# Fitting a nanobody to an alphaproteobacterial oxidoreductase

An arginine projects from a helix of the target, an oxidoreductase from Alphaproteobacteria, into a crowded part of the interface. In the starting design it is surrounded by acidic, aromatic and basic side chains drawn from all three binding loops (CDRs) of a nanobody, a single antibody domain.

Target sequence: MTVIVTDTGFAPDDWTEGFVALGAANDAEALDVPSDADPNQIPICDGLHMVRIDFPSSADGRGFTIARALRLRGYTGRLRARGHVLADQYAMARRCGFDEVEIDASLAKRQPAEQWQFRANWQAHDYQNRLRGAATG

Starting nanobody: ELQLVESGGGLVQAGGSLTVSCAASGDISSADFVGWSRQAPGKERELVAEIIPFGYIVYADTVKGRFTISRDNAKNTLYLQMNSLKPEDTAMYYCAAESLSPYGSTKHWGQGTQVTVSG

Predicted complex (target, then binder):
């Protein structure tokens, strides 16, 4: 059973539309993106509502680069990290632009919701932002 | 308390090059995110380039291929090499360093250095 992690804890997966592999279709509503994808070649269009980025190992940070690049390119849809993301990486995932993390049942048992929620305070406290305008992520 | 001081700004002709520097008062290698943002008159501050965890680098599309961010941990300094400068690159350039913690993250900004591109 798959578990979705957000700032409020664990929830069941509410995405029922499925995922299309990157490059398999031009008008997909949701894309599966491998960790070695070129962030600049991921299509962003009005019909794209979900992007899921694979994390094959917790030591593999390439998915964070992809997420950050997508947000800088203007993607505003749902962004999910799937796979080997640890609870102590949750704040990093959020800061890079992920909305949620998808983990399997065995990882959810090893790292219960409290460990992830401990990291949910991810937004930066910008000590000079109030004097110079809005914060940038 | 980490302090960041930018330098190296100035007036440069379109097509020219310029490097801005950011000297840190503390160990900049311990920050989780370091980067450059810019703010042109009448516009919101925008991210230009950032070094993120695992040492990966992201750039705004408007500067990709022209700008290079780098970090010299021995000198505690962050750099932004700007090539093929355009008038629309004119802005105040700010460096920032951000550290994540379980109790929230902290982000520090420098005072900025002005880059003006003429022509």
């Amino acid at each position: 059973m798959t578990v979705i992690v957000t700032d409020t804890g664990f929830a069941p997966d509410d995405w029922t539309e499925g995922f299309v592999a990157l490059g398999a279709a031009n008008d997909a509503e949701a894309l599966d993106v491998p960790s070695d994808a070129d962030p600049n070649q991921i299509p962003i269009c009005d019909g794209l509502h979900m992007v899921r980025i694979d994390f094959p190992s917790s030591a593999d940070g390439r998915g964070f680069t992809i997420a950050r690049a997508l947000r800088l390119r203007g993607y505003t849809g749902r962004l999910r990290a799937r796979g080997h993301v640890l609870a102590d990486q949750y704040a990093m995932a959020r800061r890079c632009g992920f909305d949620e993390v998808e983990i399997d049942a065995s990882l959810a048992k090893r790292q219960p919701a409290e460990q992830w929620q401990f990291r949910a305070n991810w937004q930066a406290h910008d000590y000079q932002n109030r004097l110079r305008g809005a914060a940038t992520g | 308390e980490l302090q960041l001081v930018e330098s190296g700004g100035g007036l440069v002709q379109a097509g020219g090059s310029l490097t801005v520097s950011c000297a840190a008062s503390g160990d900049i290698s311990s920050a989780d995110f370091v980067g450059w943002s810019r703010q042109a008159p009448g516009k919101e501050r925008e991210l230009v380039a950032e070094i993120i965890p695992f040492g990966y680098i992201v750039y705004a599309d408007t500067v990709k291929g022209r700008f290079t961010i780098s970090r010299d941990n021995a000198k505690n300094t962050l750099y932004l090499q700007m090539n093929s400068l355009k008038p629309e690159d004119t802005a105040m350039y700010y460096c920032a360093a951000e550290s994540l913690s379980p109790y929230g993250s902290t982000k520090h900004w420098g005072q900025g250095t002005q880059v003006t591109v003429s022509g």

All structures here are models, and every effect on binding is predicted from them rather than measured. Each variant adds one mutation to the current lead, which at first is the starting design. Residues are numbered sequentially along each chain, not by an antibody convention.

## The end of CDR3

The first variant, Lys107Val in the nanobody's CDR3, gives a predicted loss. Lys107 rests against target Ala124 and lies close to that prominent arginine, Arg95, so removing its positive charge might relieve some repulsion. But the shorter valine only grazes target His125, the nanobody shifts, and its framework residue Arg45 loses a hydrogen bond to the backbone of target Arg132. The lysine's packing may be worth more than its charge costs, and it stays.

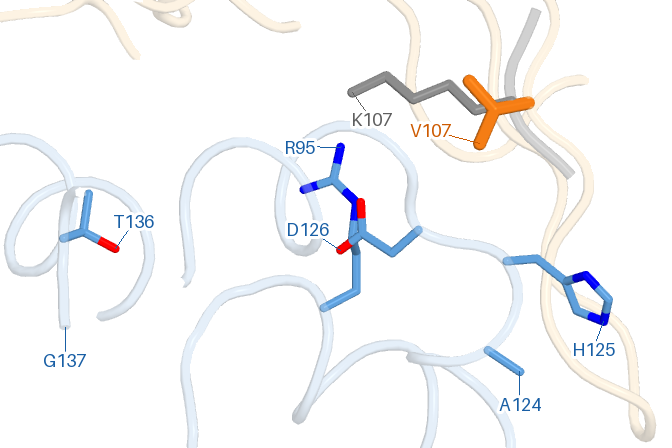
Lys107Val, with the old side chain in gray, the new one in orange and target residues, including Arg95, Ala124 and His125, in blue. The close-ups each come from a single predicted structure, whose polar contacts are dashed; the discussion ignores those that don't recur across predictions.

Next door, Thr106Tyr leaves predicted binding about the same. The threonine only brushes target His125, and the tyrosine makes similarly marginal contact with target Tyr127. An aromatic ring offers plenty of surface to bury, but this one seems to find little to lie against. The starting design remains the current lead.

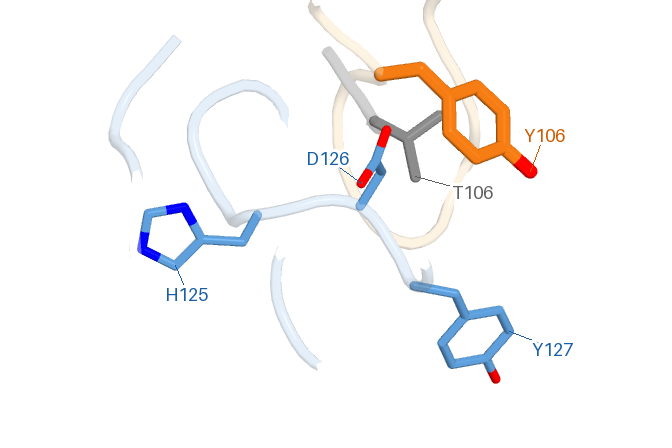
Thr106Tyr beside target His125, Asp126 and Tyr127.

## CDR2 beside the target's Thr65

Tyr56Arg, in CDR2, is favored by the calculation. The tyrosine lies against target Gly61, Arg62 and Thr65. Arginine keeps the contacts with Gly61 and Arg62 and forms a hydrogen bond to Thr65, although the nanobody's Arg45 loses its bond to the target backbone.

A long, flexible side chain with a polar tip may suit this spot better than a rigid ring, even with a target arginine nearby. This variant becomes the current lead.

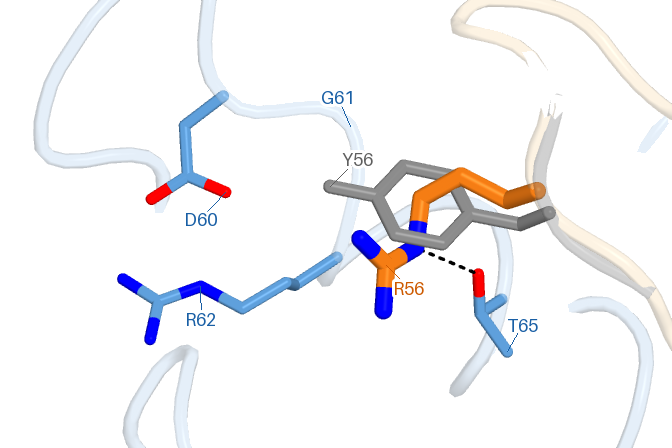
Tyr56Arg with target Asp60, Gly61, Arg62 and Thr65.

## CDR3 against the target's Phe118

Pro102Trp, in the middle of CDR3, is expected to hurt. Both proline and tryptophan contact target Phe118, so the visible cost lies elsewhere in the loop. The nanobody's Tyr103 loses a backbone hydrogen bond to target Asn121, and its Ser105 loses a backbone-to-backbone bond with target His125. Proline restricts the shapes a chain can take and may be holding these neighbors in place. The current lead keeps it.

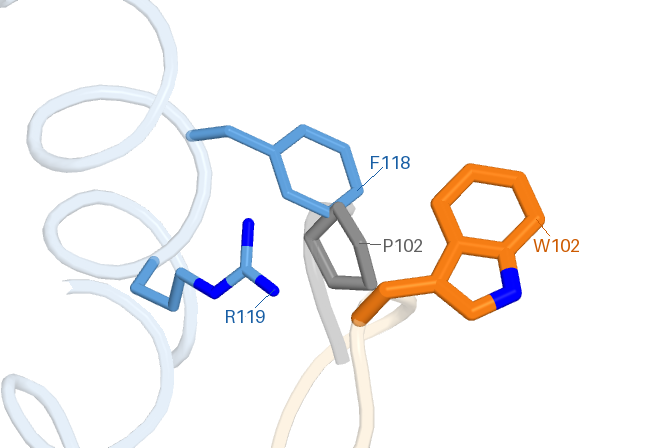
Pro102Trp next to target Phe118 and Arg119.

## CDR2 around the target's Met92 and Phe64

With Pro53Gly in CDR2, predicted binding is sharply reduced. The proline sits against target Met92, whereas the glycine variant cannot be placed reliably on the target, leaving no new contacts to read. The mutation removes a nonpolar ring and loosens the backbone at once, and either change could be responsible.

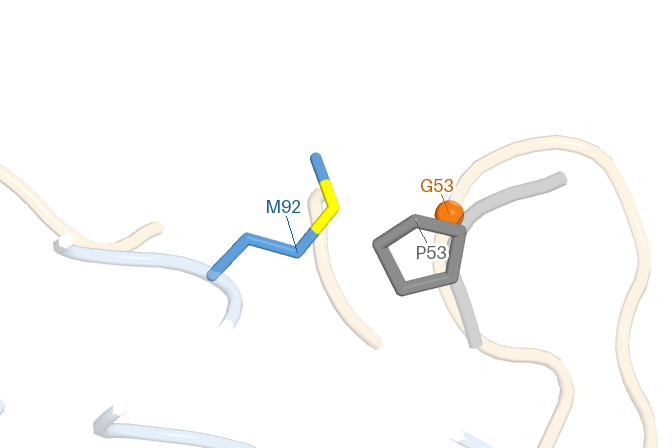
Pro53Gly near target Met92, with the variant laid onto the earlier design's pose.

Phe54Leu, one residue along, brings a large predicted loss. The phenylalanine lies across target Ala59, Gly61, Phe64 and Met92. Leucine keeps most of these partners and adds target Asp60, but it no longer reaches Met92. Farther away, the nanobody's Val58 loses contact with target Leu72, and its Ser105 loses the backbone bond with target His125. Being hydrophobic is apparently not enough here, and the patch may need the breadth of a flat ring.

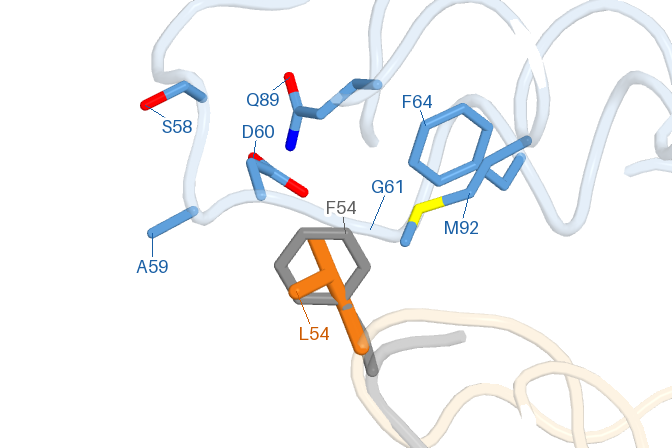
Phe54Leu among target residues including Ala59, Asp60, Gly61, Phe64 and Met92.

The calculation also strongly disfavors Phe54Gly. Glycine has no side chain to cover the surface from target Ala59 to Met92, and the modelling yields no dependable arrangement of the complex. Together with the leucine result, this suggests that the ring is an anchor. Pro53 and Phe54 both remain in the current lead.

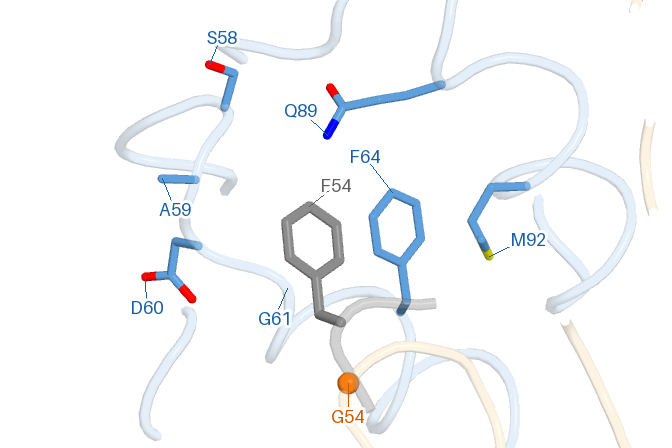
Phe54Gly with the target patch that includes Ala59, Gly61, Phe64 and Met92.

## Between the target's Arg68 and Arg95

Glu50Asp, at the start of CDR2, is expected to hurt badly. The glutamate forms salt bridges with target Arg68 and Arg95. Aspartate has the same charge but is one carbon shorter, and it pairs only with Arg68. Elsewhere in the nanobody, Val58 gains contact with target Ala69 and Tyr103 loses its backbone bond to target Asn121. The likely lesson is that an acid here needs enough reach to serve both arginines.

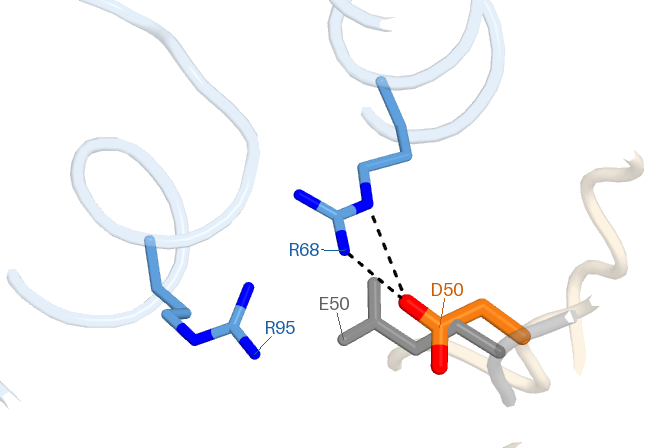
Glu50Asp with target Arg68 and Arg95.

A large predicted loss also follows from Glu50Trp. Where glutamate bridges the arginines, this variant offers a bulky, uncharged ring, and no trustworthy binding mode emerges. Tryptophan probably crowds the site while leaving its positive charge unbalanced. Glu50 is retained.

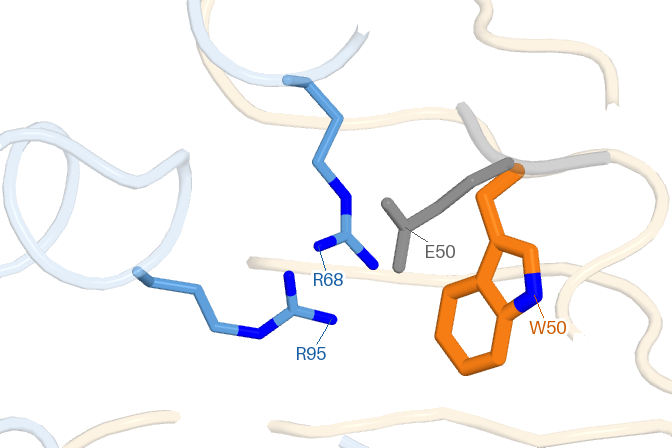
Glu50Trp near target Arg68 and Arg95, with the variant superimposed on the earlier design's pose.

## The helix face at the target's Gly61 and Thr65

Back at nanobody position 56, Arg56Ser reduces predicted binding. Serine still hydrogen-bonds to target Thr65 and sits snugly against it, but it gives up the arginine's contacts with target Gly61 and Arg62. A bond to Thr65 is evidently not enough to match the current lead.

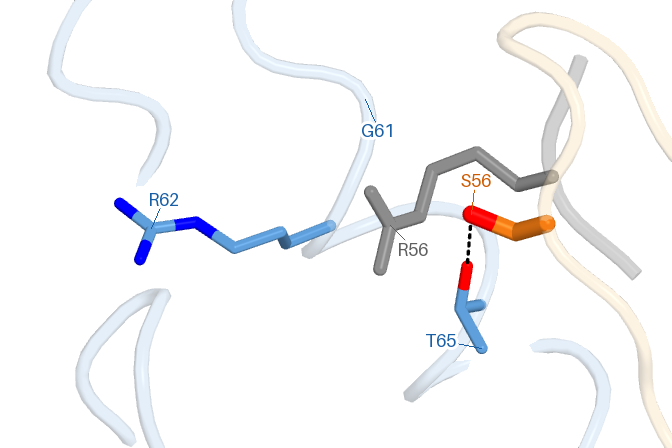
Arg56Ser beside target Gly61, Arg62 and Thr65.

Reversing the charge with Arg56Glu is likewise disfavored by the calculation. An acid might seem a natural partner for target Arg62, yet no salt bridge appears. Glutamate keeps the Gly61 contact and the Thr65 hydrogen bond while losing touch with Arg62. Opposite charges in the same neighborhood do not necessarily pair up. Neither this variant nor the serine one is carried forward.

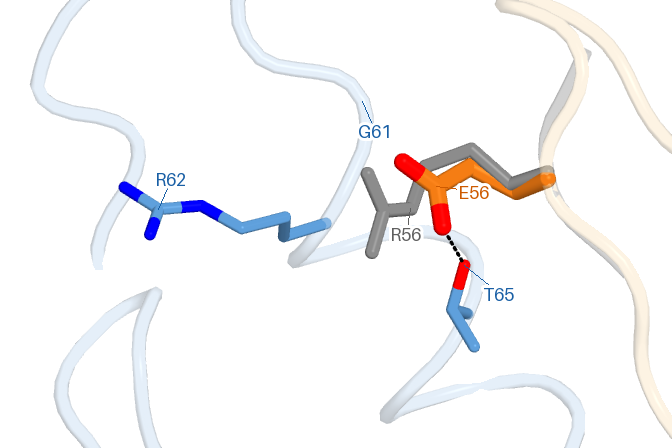
Arg56Glu beside target Gly61, Arg62 and Thr65.

## CDR2 over the target's Phe64

Ile52Leu, which only moves a branch within a CDR2 side chain, gives a predicted loss. In the current lead the isoleucine touches target Phe64. Leucine touches target Arg68 as well, and the nanobody shifts.

In CDR3, Leu100 gains contact with target Arg95, but Pro102 comes away from target Phe118, and Tyr103 and Ser105 lose their hydrogen bonds to target Asn121 and Trp122, respectively. A small change of shape in one loop seems able to unseat another, so Ile52 stays.

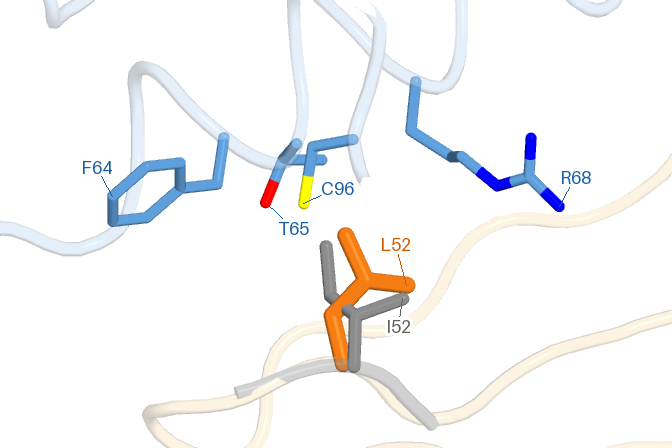
Ile52Leu with target Phe64, Thr65, Arg68 and Cys96.

## CDR3 along the target's Trp122 loop

Predicted binding is essentially unchanged by Ser105Asp in CDR3. The serine hydrogen-bonds to the backbone of target Trp122, rests against Ala124 and pairs its own backbone with that of His125. Aspartate makes no consistent contact with the target. The nanobody's Tyr103 also loses its bond to target Asn121, while its Pro102 gains contact with target Arg119.

The contacts do not readily explain why so many losses cost so little. With no predicted gain, the current lead keeps its serine.

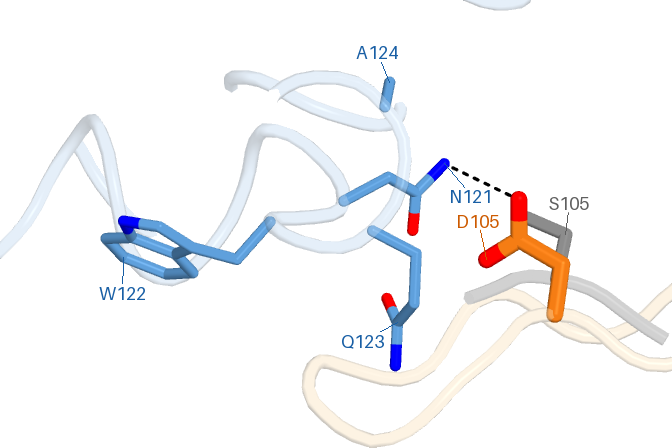
Ser105Asp along target Asn121, Trp122, Gln123 and Ala124.

## CDR2 position 56 and the facing helix

Arg56Gly improves predicted binding. The arginine's contacts with target Gly61 and Arg62 disappear, as does its hydrogen bond to Thr65, which glycine only skims. Nearby, the nanobody's Val58 trades contact with target Thr65 for contact with Ala69.

Direct contacts do not account for this result, and small size alone does not either, since serine fares worse than arginine. One possibility is that the loop prefers a backbone conformation that glycine adopts more easily than other residues. This variant becomes the current lead.

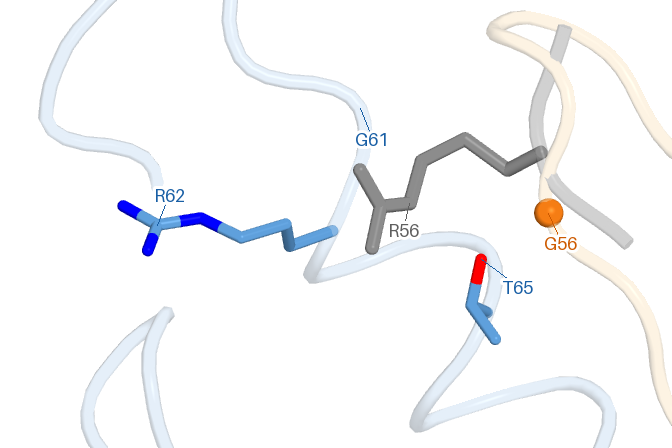
Arg56Gly facing target Gly61, Arg62 and Thr65.

Gly56Ile is expected to hurt a great deal. Glycine has only its faint contact with target Thr65 to lose, yet with isoleucine the nanobody finds no convincing placement. Isoleucine branches right beside the backbone and is poorly suited to the turns that glycine allows. This fits the idea that loop shape matters at position 56, with arginine perhaps offsetting some strain through its contacts, but it does not prove it. Glycine stays.

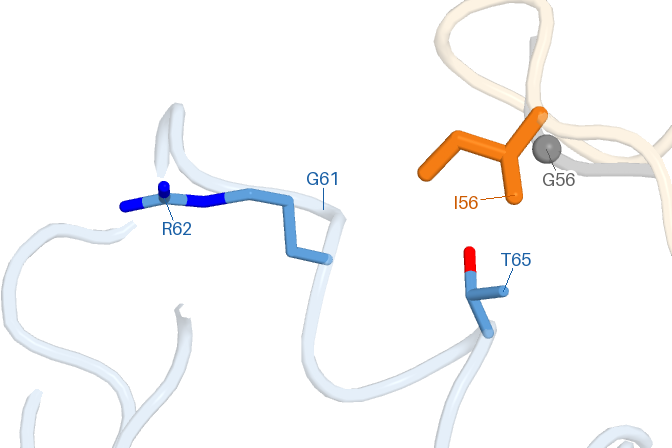
Gly56Ile facing target Gly61, Arg62 and Thr65.

## The whole interface

The best design overall differs from the start only by Tyr56Gly, reached by way of arginine. It shows a large predicted gain over the starting nanobody, and its interface is modelled with confidence.

Final nanobody: ELQLVESGGGLVQAGGSLTVSCAASGDISSADFVGWSRQAPGKERELVAEIIPFGGIVYADTVKGRFTISRDNAKNTLYLQMNSLKPEDTAMYYCAAESLSPYGSTKHWGQGTQVTVSG

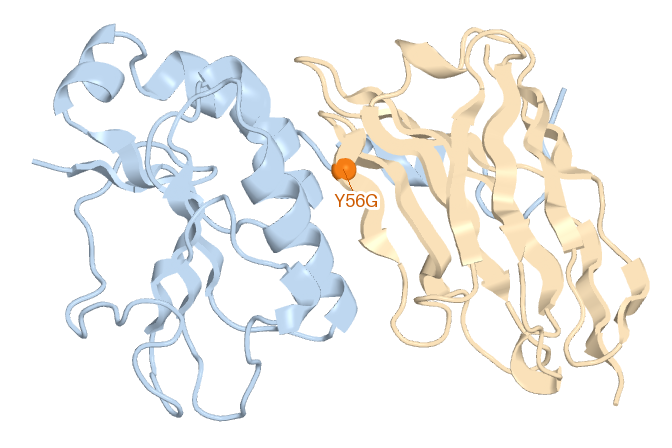
The final complex, with the target in pale blue, the nanobody in pale orange and the site of Tyr56Gly as orange spheres.

## What this target wants from a binder

The predictions favor a binder that fits closely through CDR2. At position 50 they call for glutamate, long enough to bridge target Arg68 and Arg95. Against the nonpolar surface around target Phe64 and Met92, they prefer isoleucine at 52, proline at 53 and the phenylalanine ring at 54. At position 56, glycine is the best of the residues tried, although it hardly meets the target.

In CDR3, the calculation prefers Pro102 to tryptophan and Lys107 to valine, and it tolerates aspartate at 105 and tyrosine at 106. Other nanobody residues contribute to the final model but are not tested by mutation. Glu98 forms a salt bridge with target Arg95, Phe33 lies against target Arg95 and Cys96, and Lys64 hydrogen-bonds to target Asn40. Leu47 and Val58 meet target Leu72, Leu100 covers target Ala91 and Met92, and Tyr103 rests on target Phe118.

The predictions argue against shortening the acid at 50 or replacing it with a bulky ring, putting glycine at 53 or 54, and placing isoleucine at 56. They also counsel caution with swaps that look conservative, since Glu50Asp, Ile52Leu and Phe54Leu all preserve charge or hydrophobic character and all reduce predicted binding.